The target was a MYM-type domain-containing protein from Haloferacaceae, possibly just one domain of it: MPLSEYTGQSPLGNEDATVVRVVPHRLWQPGQTRTEACTNCGEELVLSEEHLLVVLEERGTRTRRYFSEESCIRAWLGEEKQD

Its site spanned several strands, the neighbouring loops and a little helix. The starting binder was an antibody Fv: VH: EVQLVESGGGLVKPGGSLRLSCAASGYTFTSHDMHWVRQAPGKGLEWIGYINFYSGKTHYNEKFKTRFTISVDKAKNSAYLQMNSLRAEDTAVYYCTREGQTSFSFDYWGQGTLVTVSS VL: DIQMTQSPSSLSASVGDRVTITCRASEDIKDSLAWYQQKPGKVPKLLIYDAEILQTGVPSRFSGTGSGTDYTLTISSLQPEDVATYFCQQSSSTKFTFGQGTKLEIK

Here is the predicted structure of the unmutated complex.
């Protein structure tokens, strides 16, 4: 699975952080609209619409990072030039 | 359907060792972290540790870190808990449980396997 | 390590009552909080994750609220089948911890 290839990688410039997993994500809750910014490009993401979720661990803490598309994840990891 | 089946429990003397197995089926094994949790008779739940199946990275409750080791066999869709230097207080039902991909929570549990540590 | 403290340790309530159980973390867990139900003789069952999201198949009388260090599980109208021990659990740390449990009984 291509998204599993990111597991174990670290974001560019942050060797203390490690990707635990990357999944397609959509969060719907009645009466709520939740938004987040893409970690790489800053685009506003409406979480009830499909996006990518990265589970990250850093110094014993688990966090979520949100991304609009896979190319943003690659840029954030430093694997390729940002498209 | 998701199924988790523990095995390997039984009676063991203090100071002994035991290896528990957790056979998983019904889902993509490498897309979910596997945890071990125990429950002593009449007591609450105690988290032991987990393993990321893809990377093999582990995290442990410090209480168990020197005596317990979690591992996986991807070819068998199985996780293991190696327990060494067992003590009477290690008597418990041991569960394997799966972490949901987006929930950070234990969405499926095995039925548990009883470990009894007694002379 | 993050300590999770539940209150009360036990309670009795009547069918139809509104029941609340609280869980306090020793530090901010950023809503990474789950609630589990364990009926007598059964394995634990996930009820709520991320503090407030109801797991599929869980009755709507269960709800979760809270933020930071203080979280609450609510049963809006207690049913006989809700007799169980309830556990909270944090997943903010890579070292997960459970609360000590709350035993709920029917009067």
């Amino acid at each position: 699975m291509p998204l599993s290839e990111y597991t174990g990688q670290s974001p560019l410039g942050n060797e203390d952080a490690t990707v635990v997993r990357v999944v397609p994500h959509r969060l719907w809750q009645p009466g709520q609209t939740r938004t987040e910014a893409c970690t790489n490009c800053g685009e506003e993401l409406v979480l009830s619409e499909e996006h990518l979720l990265v589970v990250l661990e850093e110094r014993g803490t688990r966090t979520r990072r949100y991304f609009s598309e896979e190319s943003c994840i690659r840029a954030w990891l430093g694997e390729e030039k940002q498209d | 359907e998701v199924q988790l089946v523990e095995s390997g429990g039984g009676l063991v003397k203090p100071g002994g060792s035991l290896r528990l197995s957790c056979a998983a089926s019904g889902y993509t094994f490498t897309s979910h972290d596997m945890h071990w949790v125990r429950q002593a008779p009449g007591k609450g739940l105690e988290w032991i540790g987990y393993i990321n199946f893809y990377s093999g990275k582990t995290h442990y409750n410090e209480k168990f870190k020197t005596r317990f080791t979690i591992s996986v066999d991807k070819a068998k869709n199985s996780a293991y808990l190696q327990m060494n230097s067992l003590r009477a207080e290690d008597t418990a039902v041991y569960y394997c449980t799966r972490e949901g991909q987006t929930s950070f929570s234990f969405d499926y549990w095995g039925q548990g396997t009883l470990v009894t540590v007694s002379s | 390590d993050i300590q999770m403290t539940q209150s009360p340790s036990s309670l009795s309530a009547s069918v139809g009552d509104r029941v609340t159980i609280t869980c306090r973390a020793s530090e901010d867990i950023k809503d990474s909080l789950a609630w589990y139900q364990q009926k007598p003789g059964k394995v634990p069952k996930l009820l709520i994750y991320d503090a407030e999201i109801l797991q599929t198949g869980v009755p709507s009388r269960f709800s979760g609220t809270g933020s930071g260090t203080d979280y609450t599980l609510t049963i809006s109208s207690l049913q006989p089948e809700d007799v169980a021990t309830y556990f909270c659990q944090q997943s903010s740390s890579t070292k997960f911890t459970f609360g000590q449990g709350t035993k709920l009984e029917i009067k």

Numbering runs sequentially along each chain. Binder residues are marked VH or VL, and unmarked residues belong to the target. All structures and outcomes were computed, and none was tested by experiment.

At the start, VH D33, VH E99 and VL D50 formed salt bridges with the arginines R21, R62 and R64, while VH F104 lay against V55 and R64. Each candidate was built on the best design so far, the baseline, and its mutations were kept only if it came out ahead.

The first candidate combined VH Y50S, H59I and T102Y, that is, VH Y50→S at a residue grazing E57 and R62, VH H59→I at one hydrogen-bonded to E57, and VH T102→Y at one contacting H25 and R64. Predicted binding was weaker. The new tyrosine reached L53, but perhaps could not repay the lost bond to E57.

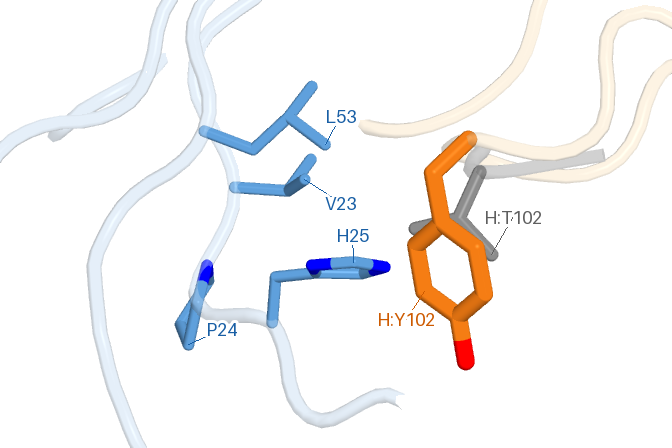
VH T102→Y near H25 and L53, with the old side chain gray, the new orange and target residues blue. Only one of the repeated predictions is pictured each time, with dashes for its possible hydrogen bonds; the text counts only contacts that most of the models share.

VL S91→N and VL F96→Y changed residues that respectively brushed and rested against R62. The prediction was essentially unchanged. The asparagine made no lasting contact, and the tyrosine exchanged packing for a hydrogen bond to R62, apparently an even trade.

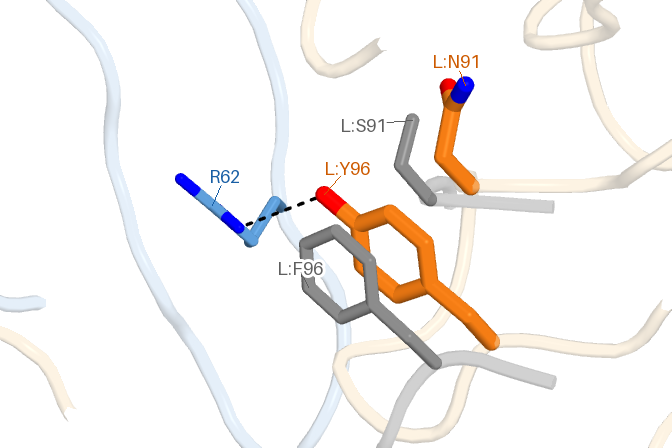
VL F96→Y and VL S91→N beside R62.

VH S31→D and VL E52→Q replaced marginal contacts, the former with R21, the latter with Q29 and Q32. This candidate came out ahead in the prediction and became the baseline. VH D31 had no stable partner, while VL Q52 gained a backbone hydrogen bond to Q29. That bond may have helped, though neither mutation was tested alone.

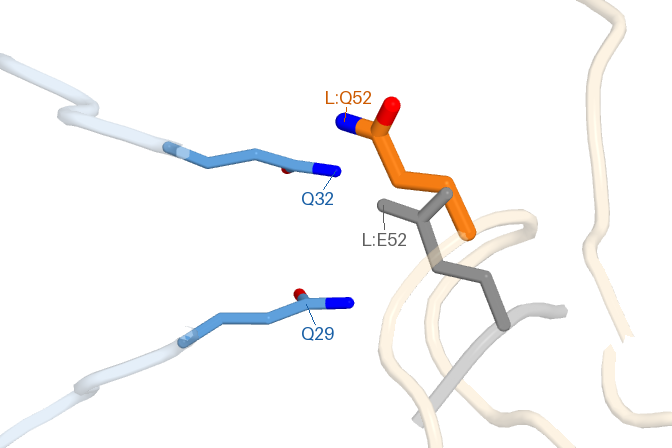
VL E52→Q near Q29 and Q32.

Next, VL Y49→T and VL L54→R altered faint contacts with L27 and Q29, and VL S92→G altered a backbone partner of R62. The predicted effect was negative. All three contacts vanished, as did some neighbouring packing on R62 and R64. Glycine's flexibility may have loosened its loop.

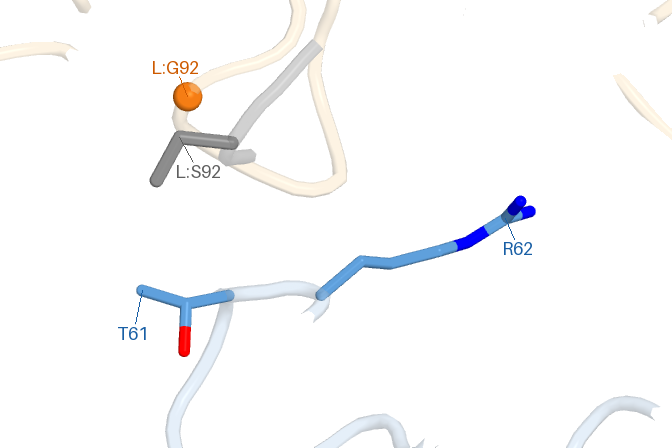
VL S92→G near T61 and R62.

VH Y54→F, VL Q52→D and VL I53→L involved residues touching S4, Q29, and both L27 and Q29, respectively. Predicted binding stayed level. The phenylalanine shifted to T7, the aspartate only skimmed Q32 and R34, and the leucine preserved the packing. VL L54 took over the bond to Q29, possibly compensating.

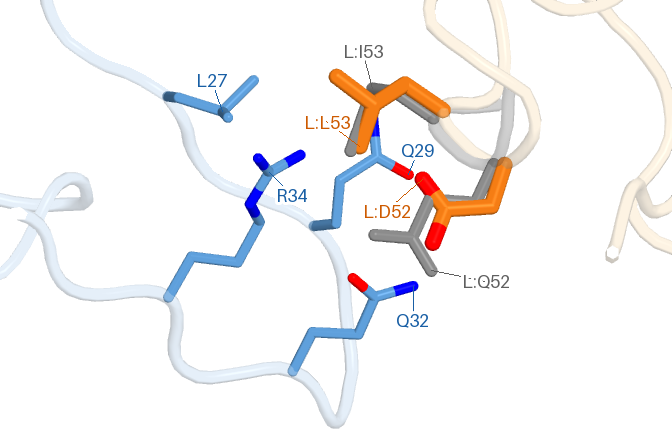
VL I53→L and VL Q52→D near L27, Q29, Q32 and R34.

VL D50→E lengthened the acid paired with R64, and VL T94→Y replaced a residue nestled among E57, G60 and R62. The pair fell behind in the prediction. The salt bridge survived, but the tyrosine packed only against G60 and lost the backbone bond there, suggesting a poor fit for its ring.

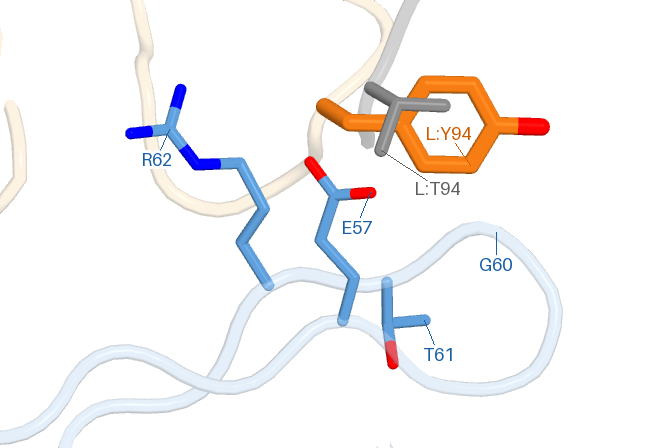
VL T94→Y near E57, G60 and R62.

VL D31→G, at a position without steady contact, accompanied VL I53→L beside L27 and Q29 and VL S92→K at the backbone bond to R62. The predicted effect was neutral. The lysine kept that bond and reached T61, while the leucine lost L27, so gains and losses may have cancelled.

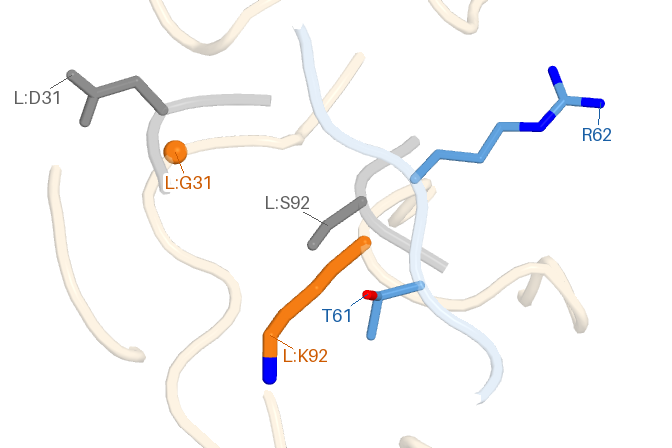
VL S92→K and VL D31→G, with T61 and R62.

VH D33→T changed a salt-bridge partner of R21, VH T102→F a contact with H25, and VL L54→F a glancing contact with Q29. Predicted binding weakened. The ring of VH F102 covered V23 and H25, but neutral threonine could not replace the bridge, a plausible cause of the decline.

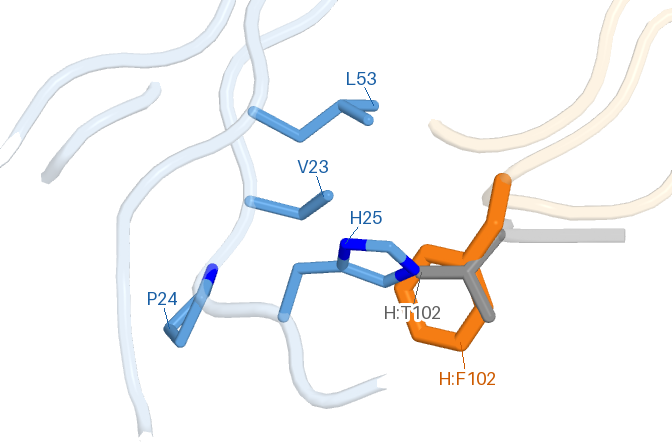
VH T102→F near V23 and H25.

VH E99→W replaced the acid bridging R21 and R62, and VL S91→Y enlarged a residue at the edge of R62. The candidate came out far behind in the prediction. It could not be placed reliably, so its contacts were unknown; lost charge and added bulk were both suspects.

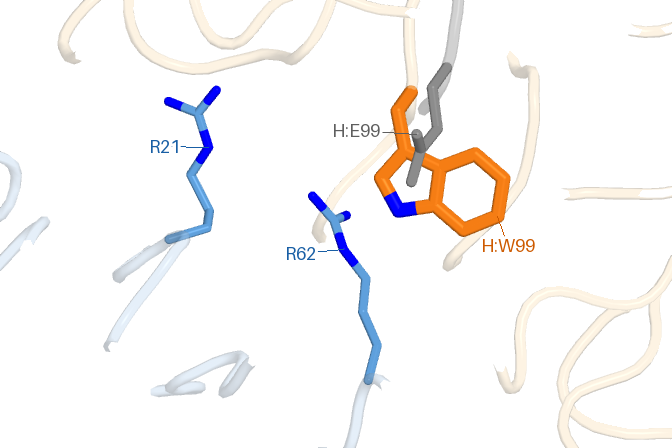
VH E99→W with R21 and R62.

VH E99→R changed the same acid, alongside VL Y49→P near L27 and VL S92→N at the R62 backbone bond. The predicted effect was strongly negative. Again no dependable arrangement emerged, possibly because the new arginine repelled R21 and R62.

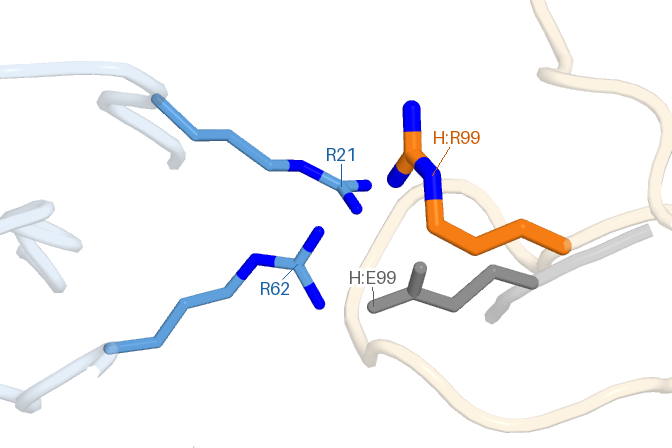
VH E99→R with R21 and R62.

VH Y50→G removed a ring that grazed R62, while VL S92→T altered that arginine's backbone partner. Modelled binding was weaker. The threonine kept its bond, but the glycine made no contact and VH H59 lost E57. Both candidates that shrank VH Y50 fell behind, suggesting that the ring supported its neighbours.

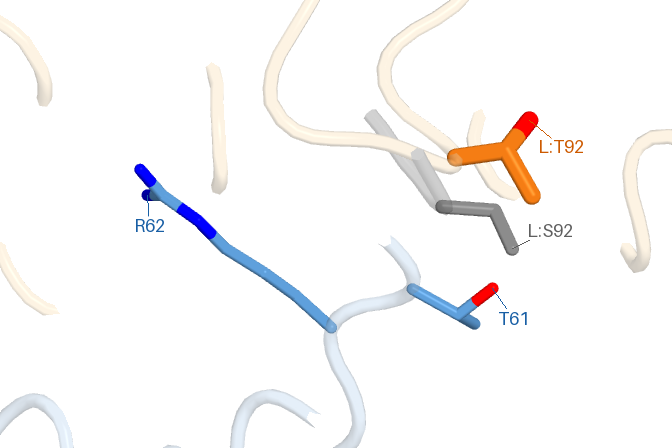
VL S92→T near T61 and R62.

VH S103→N, at a position with no regular partner, joined VL Q52→D and VL S92→K, at residues bonded through their backbones to Q29 and R62. Predicted binding was stronger, and all three entered the baseline. The asparagine brushed R64, the lysine kept its bond, and the aspartate formed a salt bridge with R34. That bridge may have helped, but the same aspartate had not formed it earlier, so context probably mattered.

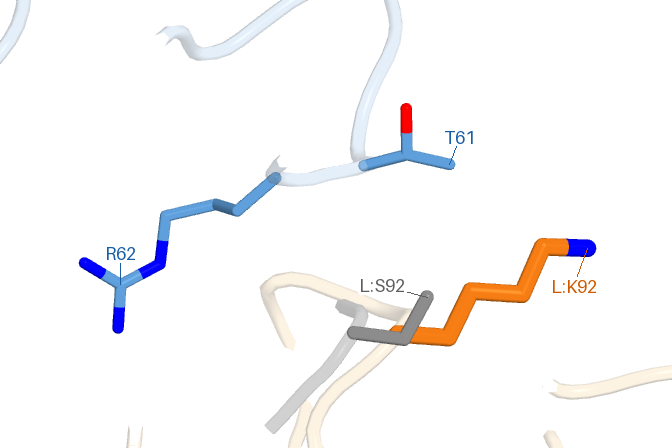
VL S92→K near T61 and R62.

VH Y54→H changed a ring resting on T7, and VL T94→Y the residue fitted against E57, G60, T61 and R62. The candidate trailed in the prediction. The histidine retained T7, whereas the tyrosine lost E57 and T61, again suggesting that threonine fitted better.

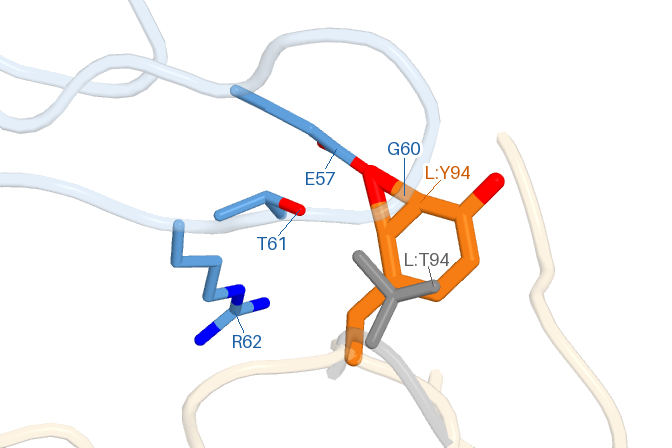
VL T94→Y near E57, G60, T61 and R62.

VH F53→P, at a non-contacting position, came with VL I53→L against L27, Q29 and R34, and VL F96→Y against R62. The predicted effect was positive, and all three were carried forward. The leucine kept its partners, the tyrosine hydrogen-bonded to R62, and VH Y54 regained S4. Both VL mutations had appeared in neutral candidates, so the proline, still without contact, may have helped by shaping its loop.

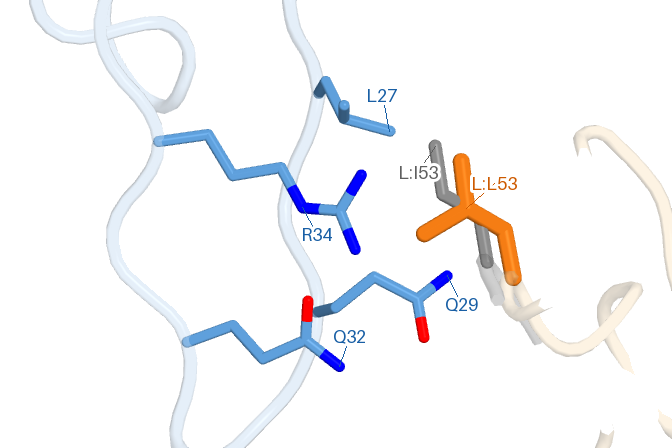
VL I53→L near L27, Q29 and R34.

VL Y49→H and VL L53→E changed loose and close neighbours of L27 and Q29, while VL Y96→P replaced a hydrogen-bond partner of R62. Predicted binding was much weaker. The histidine and proline made no steady contact, and the glutamate traded packing for a hydrogen bond to Q29. Losing contact on two patches probably cost more than that bond returned.

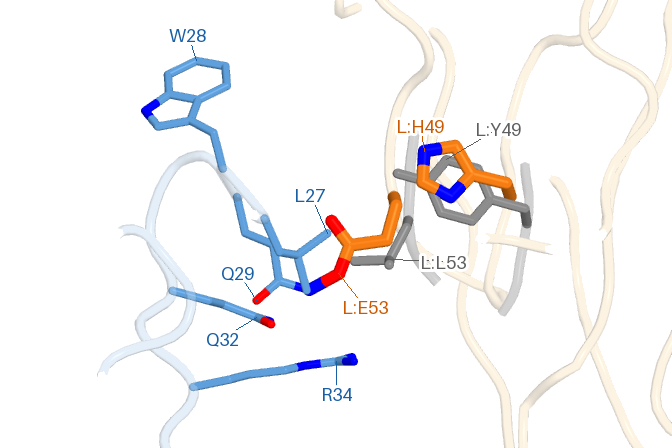
VL L53→E and VL Y49→H near L27, Q29 and R34.

VH Y54→L, VL D52→P and VL Y96→R replaced the partners of S4 and T7, of R34, and of R62. This combination fell far behind in the prediction. The leucine preserved its packing, but the proline lost the salt bridge and the arginine put positive charge beside R62, both likely penalties.

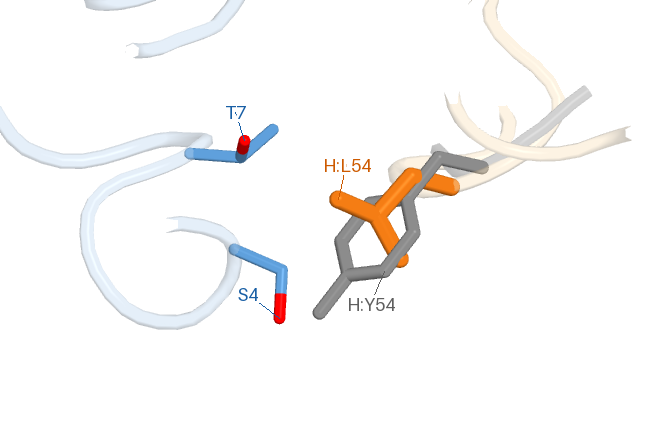
VH Y54→L near S4 and T7.

VH Y54→F, against S4 and T7, was paired with VH F106→L, at a position without lasting contact. Predicted binding hardly moved. The leucine remained unengaged and the phenylalanine kept both partners, suggesting that the tyrosine's hydroxyl was dispensable.

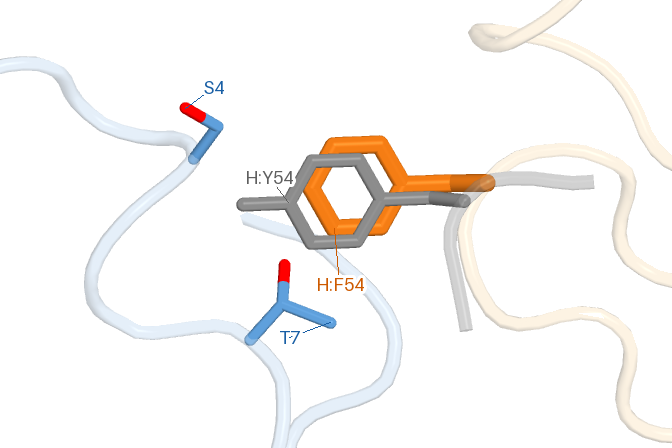
VH Y54→F near S4 and T7.

VH D33→P replaced an acid now bridging both R21 and R62, and VL T94→L a tightly packed residue bonded to G60. The predicted effect was sharply negative. No trustworthy complex emerged, though lost charge and a disturbed fit around G60 would agree with earlier results at these positions.

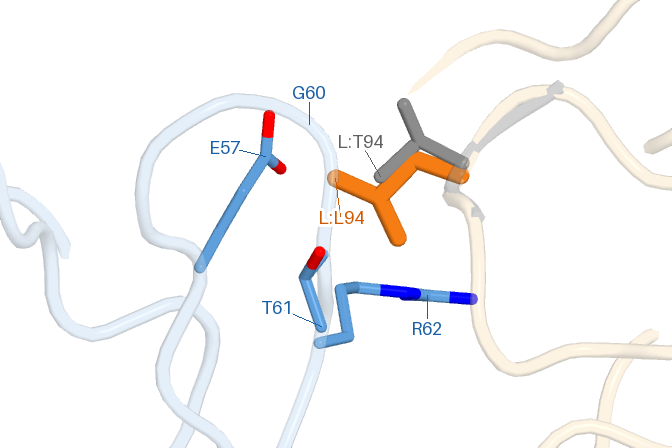
VL T94→L laid onto the baseline's pose, near E57, G60, T61 and R62.

The best design carried VH S31→D, VH F53→P and VH S103→N, with VL E52→D, VL I53→L, VL S92→K and VL F96→Y. It came out far ahead of the start in the prediction, with a confidently modelled interface: VH: EVQLVESGGGLVKPGGSLRLSCAASGYTFTDHDMHWVRQAPGKGLEWIGYINPYSGKTHYNEKFKTRFTISVDKAKNSAYLQMNSLRAEDTAVYYCTREGQTNFSFDYWGQGTLVTVSS VL: DIQMTQSPSSLSASVGDRVTITCRASEDIKDSLAWYQQKPGKVPKLLIYDADLLQTGVPSRFSGTGSGTDYTLTISSLQPEDVATYFCQQSKSTKYTFGQGTKLEIK

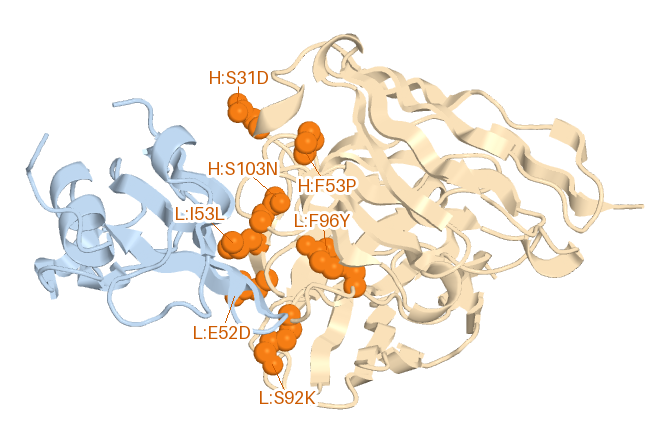
The final complex, with the target pale blue, the binder pale orange and side chains differing from the start as orange spheres.

Overall, the predictions favored acids facing the target's arginines: VH D33 and VH E99 around R21 and R62, VL D50 at R64, and VL D52 at R34. The acidic E57 was matched by VH K57 and VH H59. Hydrophobic packing came from VH F104 over V55 and its neighbours, VL L53 beside L27, and a tyrosine or phenylalanine at VH position 54. Small threonines suited VL position 94 and VH position 102, and an aromatic ring suited VL position 96.

Because mutations always came in groups, the cautions remain inferences. The predictions favored avoiding loss of the acids around R21 and R62, positive side chains aimed at R62, larger replacements for VL T94, and removal of the rings of VH Y50 and VL Y96.